User: Which surface of the target does this antibody Fv cover? The target is a bacterial mRNA interferase toxin of the RelE/StbE family.

Target: MVKIEWTEGSIKDLEKLDKQVAQRILKRVAWFSINFERVVPELLAGEFKGASKLRVGEWRVIYTVEGETIIIHFVGHRREIYKTR

Starting Fv: VH: QVQLVQSGAEVKKPGSSVKVSCKASGGTFSAGFVSWVRQAPGQGLEWMGWIFQLLSTTNYAQKFQGRVIITADESSNTAYMELNSLKSEDTAVYYCAKHKSLIYIGGGRLYPTGLAIWGQGTMVTVSS VL: DIVLTQTPLSLPVSLGDQASISCRSSQSSSDSDGFTDRHWYLQKPGQSPKLLIYKESNRASGVPDRFSGSGSGTDFTLKISRVEAEDLGVYFCSQTTSSTSSTFGAGTKLELK

This is the structural model for those sequences.
């Protein structure tokens, strides 16, 4: 079973988004929790090594895997993916 | 830095209703879970229910099902708890509290974790 | 619904003592929904509760390292390695599951002998 936890920062990212966009992101993350083992990770390179991204339309969810837990660190527009906190 | 500020104390008669407000300041709680917890004088903590406004979902403890209504207003950044058909046993301090984080489990179900930020409490006294 | 049985209900101590508070859940930590999350709160006199331990063993921000939590199966425990005056009050265990959301133990009053 895969657990997904959101950092305080990633929750604040959701709060900044239009409600319908935030809802789509939550639904995609719920789908990801079910389908994690079937999804090929899109790894980030360079200074973000060890993190992966999940695509939701124009939006990106940045996460790491720690044991059986996925930690969501950042949600942002694809153009802002390199502005991690 | 988010603070939860609750409405003032209330004195109510049996059979009436009460609606307690909980306003977030220094931030918002729209993408998080907010719970209501009460504490009768000299007693322990009793969870009543939560709201997750982003998905318009609520969950109520079985004891309060049918008597409690938890709502939120995005424009005022305020959550509300309404308790109907009041009895003397409902005399308590009522707290709102924001959960620390969100958790999905297998099957895509979403639920809250521990209560990290608490309001100051609202005393509700039910007496004739 | 989950029932949490907290023991002891009253724990008299001297300052500097080690203290241990136990909580037993009617559901195991990996129960029917595949997830259980367990917490500890301290309520000092006249104050709102404050989160001490979340996810069984993680200290909340600003909580001294003399507090530790552990657990397995149906049981989880809070320990204080050296009780200080500021630690006095009522401790509540709590458990969250996807089916019942949250519940609390009855509380343990940590008080001076």
């Amino acid at each position: 079973m895969v657990k997904i936890e959101w950092t305080e920062g990633s929750i604040k990212d959701l709060e900044k988004l239009d409600k319908q966009v935030a809802q789509r992101i939550l639904k995609r993350v719920a789908w990801f929790s079910i389908n994690f083992e079937r999804v090929v990770p899109e790894l980030l390179a360079g200074e973000f090594k060890g993190a992966s991204k999940l695509r939701v339309g124009e939006w990106r969810v940045i996460y790491t895997v720690e044991g059986e837990t996925i930690i969501i660190h950042f949600v942002g527009h694809r153009r802002e993916i390199y502005k991690t906190r | 830095q988010v603070q939860l500020v609750q409405s003032g104390a209330e004195v109510k008669k049996p059979g009436s209703s009460v609606k307690v407000s909980c306003k977030a300041s220094g931030g918002t709680f729209s993408a998080g879970f907010v719970s209501w917890v009460r504490q009768a004088p000299g007693q322990g903590l009793e969870w009543m229910g939560w709201i997750f406004q982003l998905l318009s979902t609520t969950n109520y403890a079985q004891k309060f099902q049918g008597r409690v209504i938890i709502t939120a207003d995005e424009s005022s950044n305020t959550a509300y708890m309404e308790l109907n058909s009041l009895k003397s046993e409902d005399t308590a301090v009522y707290y709102c509290a924001k959960h620390k984080s969100l958790i999905y489990i297998g099957g895509g179900r979403l639920y809250p974790t521990g209560l990290a930020i608490w309001g100051q409490g609202t005393m509700v006294t039910v007496s004739s | 619904d989950i029932v949490l049985t907290q023991t002891p209900l009253s724990l008299p101590v001297s300052l500097g003592d080690q203290a241990s508070i136990s909580c037993r859940s009617s559901q195991s930590s990996s129960d029917s929904d595949g997830f259980t999350d367990r917490h500890w709160y301290l309520q000092k006199p006249g104050q709102s509760p404050k989160l001490l331990i979340y996810k069984e063993s993680n200290r909340a921000s600003g909580v001294p390292d003399r507090f530790s939590g552990s657990g397995s199966g149906t049981d989880f425990t809070l320990k204080i390695s050296r009780v200080e005056a500021e630690d006095l009050g009522v401790y509540f265990c709590s458990q969250t599951t996807s089916s019942t959301s949250s519940t609390f133990g009855a509380g343990t009053k940590l008080e001076l002998k």

Expert: It covers a helical face including E15, K19, A22, Q23 and L26, plus the neighbouring strand at I4 and E5. Numbering runs sequentially along each chain. All structures and outcomes here are predictions, untested by experiment.

User: Is this binder improved by heavy-chain A31N with light-chain F35R?

Expert: It appears not; predicted binding worsens. In the baseline, the best design so far, A31 in CDR-H1 rests against target E15, and F35 in CDR-L1 grazes target M1 and K3. Arginine might repel K3, but the variant has no reliable pose to inspect.

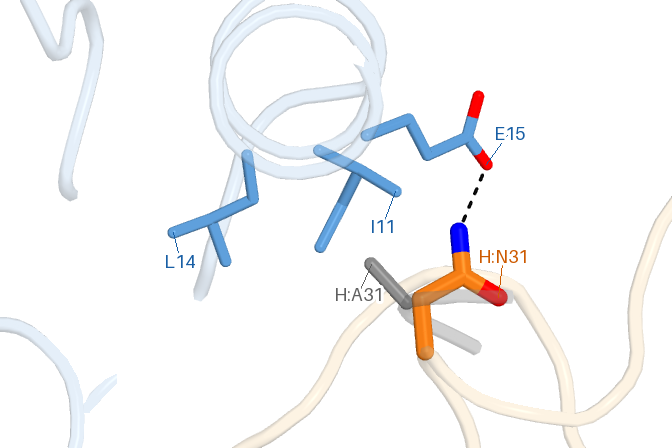
Heavy-chain A31N, old side chain gray and new orange, with target I11, L14 and E15 in blue. Only one of the repeated predictions is pictured each time, with dashes for its possible hydrogen bonds; the discussion ignores those that don't recur across predictions.

User: Is predicted binding diminished by heavy-chain L54G with light-chain D33G?

Expert: Yes, greatly. L54 in CDR-H2 lies against target A22, Q23 and L26, with a backbone hydrogen bond to Q23, while D33 makes no lasting contact. The new pose is uncertain, but losing leucine's nonpolar bulk is the likelier cause.

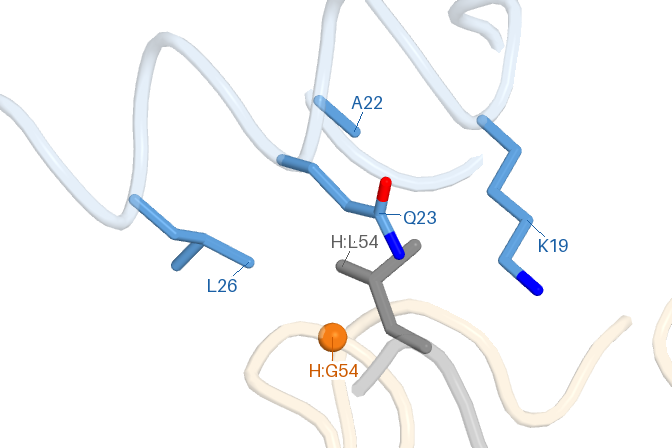
Heavy-chain L54G with target K19, A22, Q23 and L26.

User: I'm thinking about heavy-chain L54M with light-chain G34L. Worth it?

Expert: Not for binding; no real change is expected. Methionine, also large and nonpolar, keeps the A22 and L26 packing and the Q23 hydrogen bond. Light-chain 34 stays unengaged. Elsewhere, heavy-chain I105 gains a backbone hydrogen bond to target S33 and light-chain D37 a salt bridge to target K3, without net benefit.

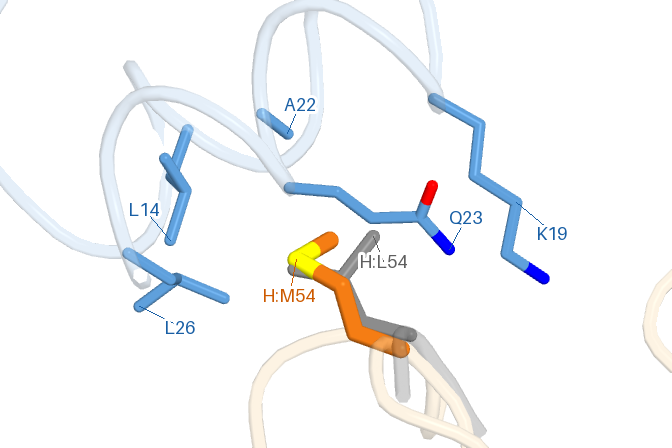
Heavy-chain L54M with target A22, Q23 and L26.

User: Does heavy-chain A31I with Y104F bind more strongly than the baseline?

Expert: No, it is predicted to be about equivalent. Isoleucine adds target L14 to the E15 contact. In CDR-H3, Y104 touches target I4; phenylalanine pairs backbones with I4 and also reaches W6, L26, V29 and A30. The richer contacts don't explain the flat result.

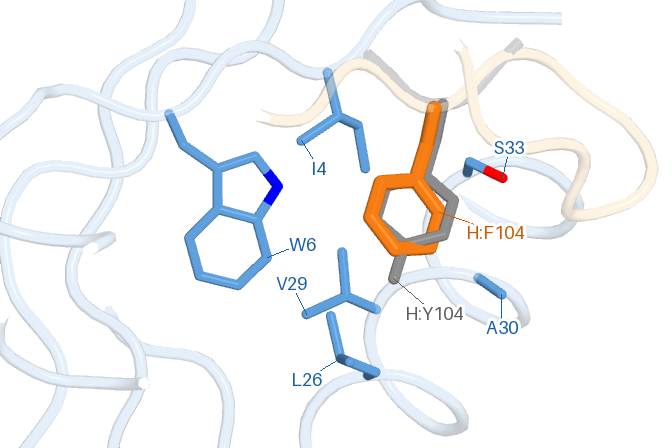
Heavy-chain Y104F with target I4, W6, L26, V29 and A30.

User: Should heavy-chain G108H with light-chain F35I be considered a gain-of-binding variant?

Expert: No, it is predicted to lose binding. G108 in CDR-H3 skims target A30, S33 and I34, where histidine may lack room. F35's faint contacts could also matter, and no dependable pose emerges to settle it.

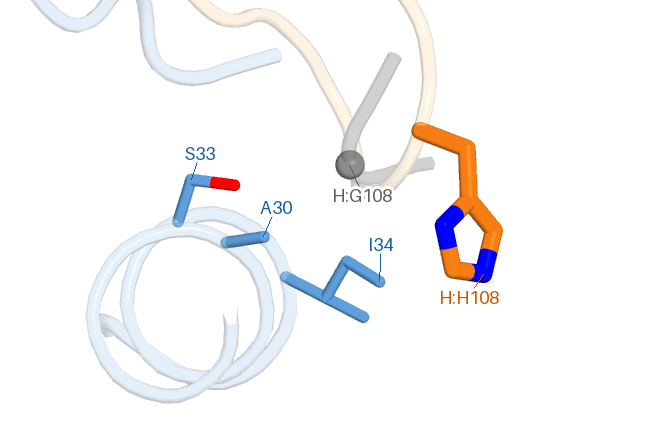
Heavy-chain G108H with target A30, S33 and I34.

User: Do heavy-chain L55I and I105V improve the binder?

Expert: It appears not; predicted binding hardly changes. Isoleucine only brushes target Q23 and L26, where L55 sits snugly. Position 105 trades glancing contacts with V2 and S33 for K3. The pose shifts: heavy-chain A31 and F52 lose their packing, while S30, F33 and K100 engage target E15, I11 and E8, respectively, perhaps compensating.

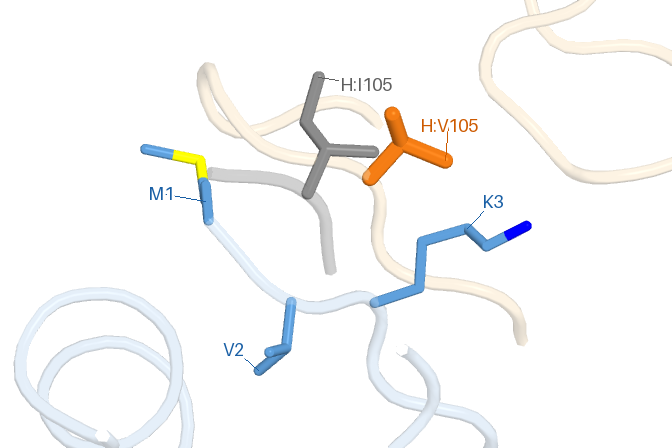
Heavy-chain I105V with target M1, V2 and K3.

User: Is predicted binding diminished by heavy-chain I103H with light-chain D33F?

Expert: No, it stays about level. I103 in CDR-H3 grazes target I4 and E5, whereas histidine settles against K3 and E5. Light-chain F33 reaches target M1, and heavy-chain G106 pairs backbones with target V2. Why these additions bring no gain is unclear.

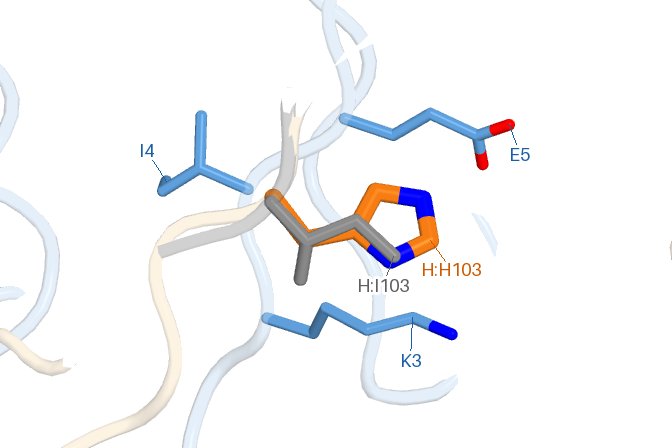
Heavy-chain I103H with target K3, I4 and E5.

User: Is heavy-chain F52R with Y104V worth trying?

Expert: Probably not; binding is predicted to fall sharply. F52 in CDR-H2 leans on target L26, and Y104 on I4. No convincing pose remains. A charge beside leucine and a lost aromatic ring are both plausible causes.

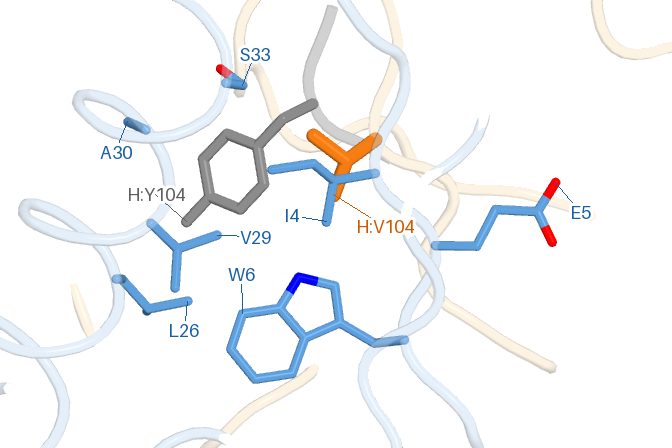
Heavy-chain Y104V with target I4, W6, L26, V29 and A30.

User: Is heavy-chain A31M with L55N a stronger binder than the baseline?

Expert: No, it is predicted to be much weaker. The baseline's contacts, A31 with target E15 and L55 with Q23 and L26, give way to an unresolved pose. Polar asparagine may suit L26 poorly, though methionine could contribute.

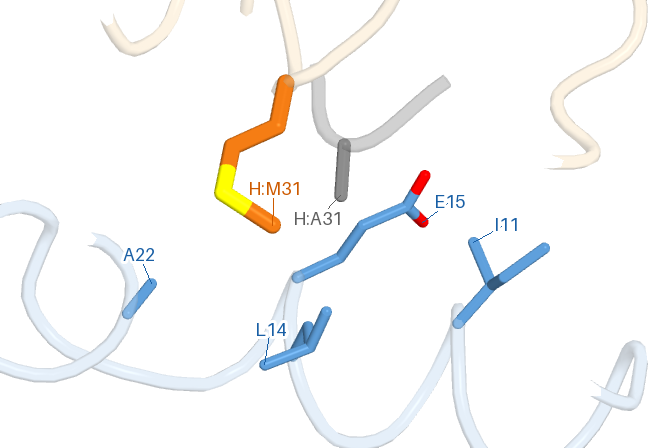
Heavy-chain A31M with target I11, L14, E15 and A22.

User: Does heavy-chain L54S with I103R count as a gain of binding?

Expert: No, a large loss is predicted, with no trustworthy pose. Like glycine, serine probably cannot cover target A22 and L26 as leucine and methionine do. Arginine, replacing I103's light touch on the strand, may share responsibility.

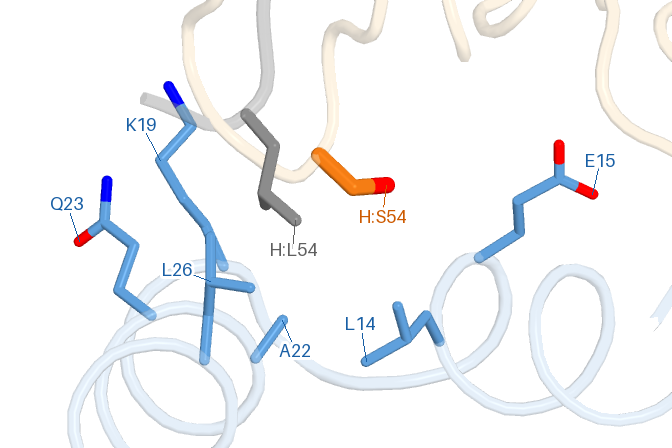
Heavy-chain L54S with target A22, Q23 and L26.

User: Is the binder improved by heavy-chain K100R with light-chain G34W?

Expert: It appears so; predicted binding rises, and this becomes the baseline. K100 grazes target E8, while arginine finds no stable partner. Light-chain 34 goes from no steady contact to lying against target M1 and K3. Tryptophan's broad ring, reaching where leucine does not, is the likelier contributor, though neither edit appears alone.

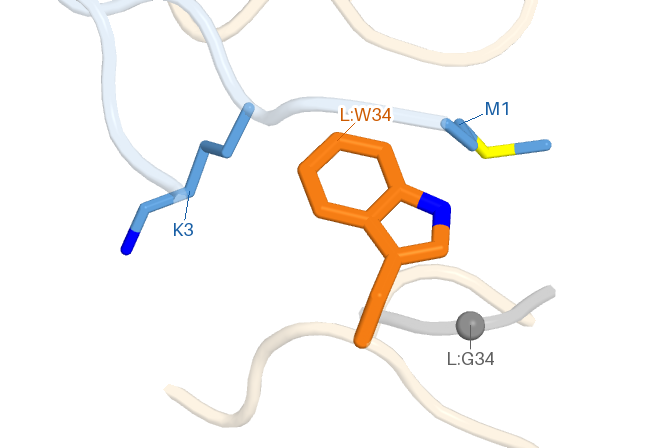
Light-chain G34W with target M1 and K3.

User: Is predicted binding diminished by heavy-chain A31Y with Y104F?

Expert: Yes, it drops. Beyond target E15, tyrosine reaches L14, K19 and A22 and hydrogen-bonds to the L17 and K19 backbone. Y104, which in this baseline rests on K3 and E5, moves as phenylalanine to I4, V29 and A30. That move may be costly, but the contacts give no clear explanation.

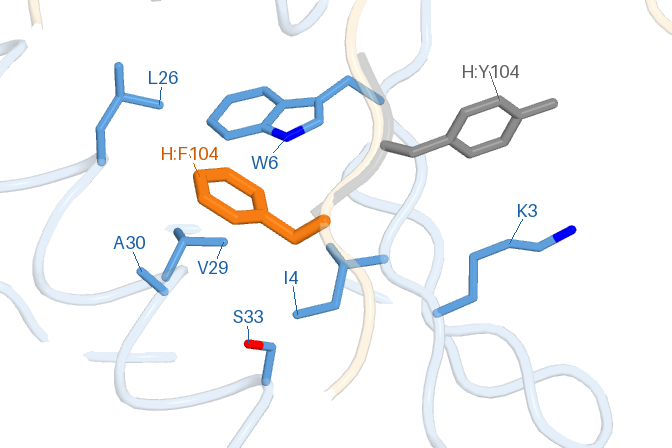
Heavy-chain Y104F with target K3, I4, V29 and A30.

User: What about heavy-chain L55Q with L102I? Worth it?

Expert: Probably not; a steep fall in binding is predicted. Glutamine loses L55's hold on target Q23 and L26. In CDR-H3, isoleucine keeps L102's packing against W6, adding backbone pairing there and contact with I11, while heavy-chain R100 gains a salt bridge to target E5. Together with L55N, this suggests position 55 needs a nonpolar side chain.

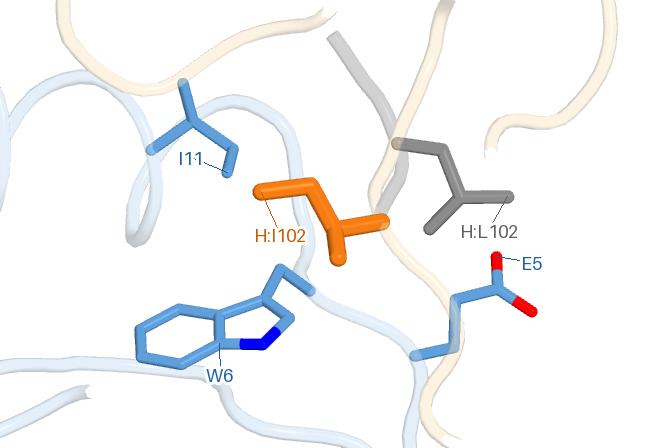
Heavy-chain L102I with target E5, W6 and I11.

User: Does heavy-chain A31E with I103F bind more strongly than the baseline?

Expert: Yes, it is predicted to be far stronger, and both edits carry forward. I103 now touches target I11; phenylalanine spans W6, I11 and L26, a nonpolar patch suited to its ring. Heavy-chain G107 gains a backbone hydrogen bond to target S33, while light-chain K55 loses its salt bridge to E5. E31 keeps alanine's contact with target E15 but brings like charges together, so phenylalanine seems the likelier driver, though it is not isolated.

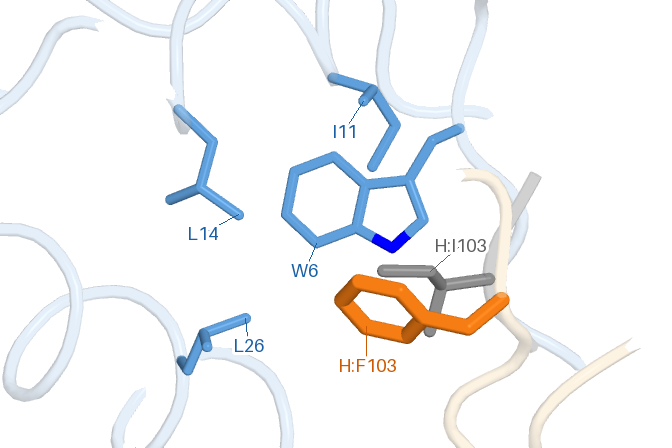
Heavy-chain I103F with target W6, I11, L14 and L26.

User: Should heavy-chain F52I with S101L be considered a gain-of-binding variant?

Expert: No, it is predicted to lose binding heavily. F52's ring leaves target L26, and leucine may crowd I11 and E15, which S101 only brushes. Without a credible pose, either could be responsible.

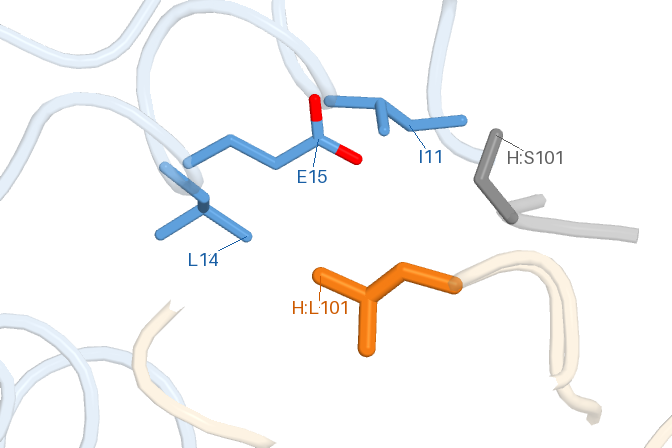
Heavy-chain S101L with target I11, L14 and E15.

User: Which design is best overall, and what does this target want?

Expert: The best carries heavy-chain A31E, K100R and I103F with light-chain G34W. It is predicted to bind far better than the start, with a confidently modelled interface.

Final Fv: VH: QVQLVQSGAEVKKPGSSVKVSCKASGGTFSEGFVSWVRQAPGQGLEWMGWIFQLLSTTNYAQKFQGRVIITADESSNTAYMELNSLKSEDTAVYYCAKHRSLFYIGGGRLYPTGLAIWGQGTMVTVSS VL: DIVLTQTPLSLPVSLGDQASISCRSSQSSSDSDWFTDRHWYLQKPGQSPKLLIYKESNRASGVPDRFSGSGSGTDFTLKISRVEAEDLGVYFCSQTTSSTSSTFGAGTKLELK

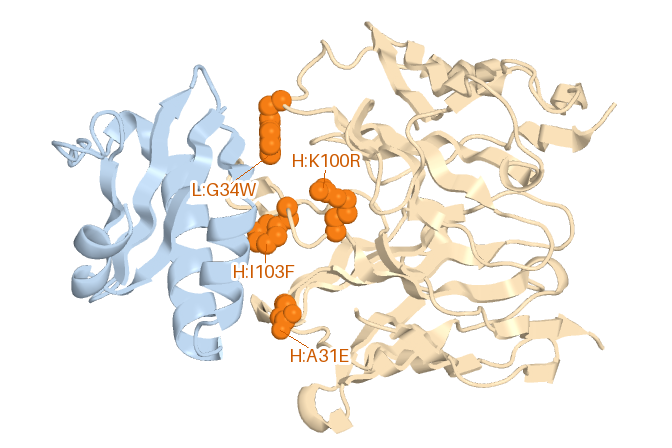
The final complex, target pale blue and binder pale orange, with side chains that differ from the start as orange spheres.

The predictions favor nonpolar cover around target L26: heavy-chain F52, leucine or methionine at 54, and leucine or isoleucine at 55. In CDR-H3, they favor L102 and aromatic F103 against W6 and I11, with Y104 on K3 and E5. Backbone hydrogen bonds join heavy-chain I105 to target I4, and G107 and G108 to S33. At the edges, light-chain W34 covers M1 and K3, and heavy-chain E74 forms a salt bridge with K19.

Because edits come in pairs, the cautions are inferences. Avoid tiny residues at heavy-chain 54, polar ones at 55, and removing the ring at 52, and be wary of added bulk at 101 or 108. Heavy-chain 31 shows no clear preference, and extra contacts alone do not ensure better predicted binding.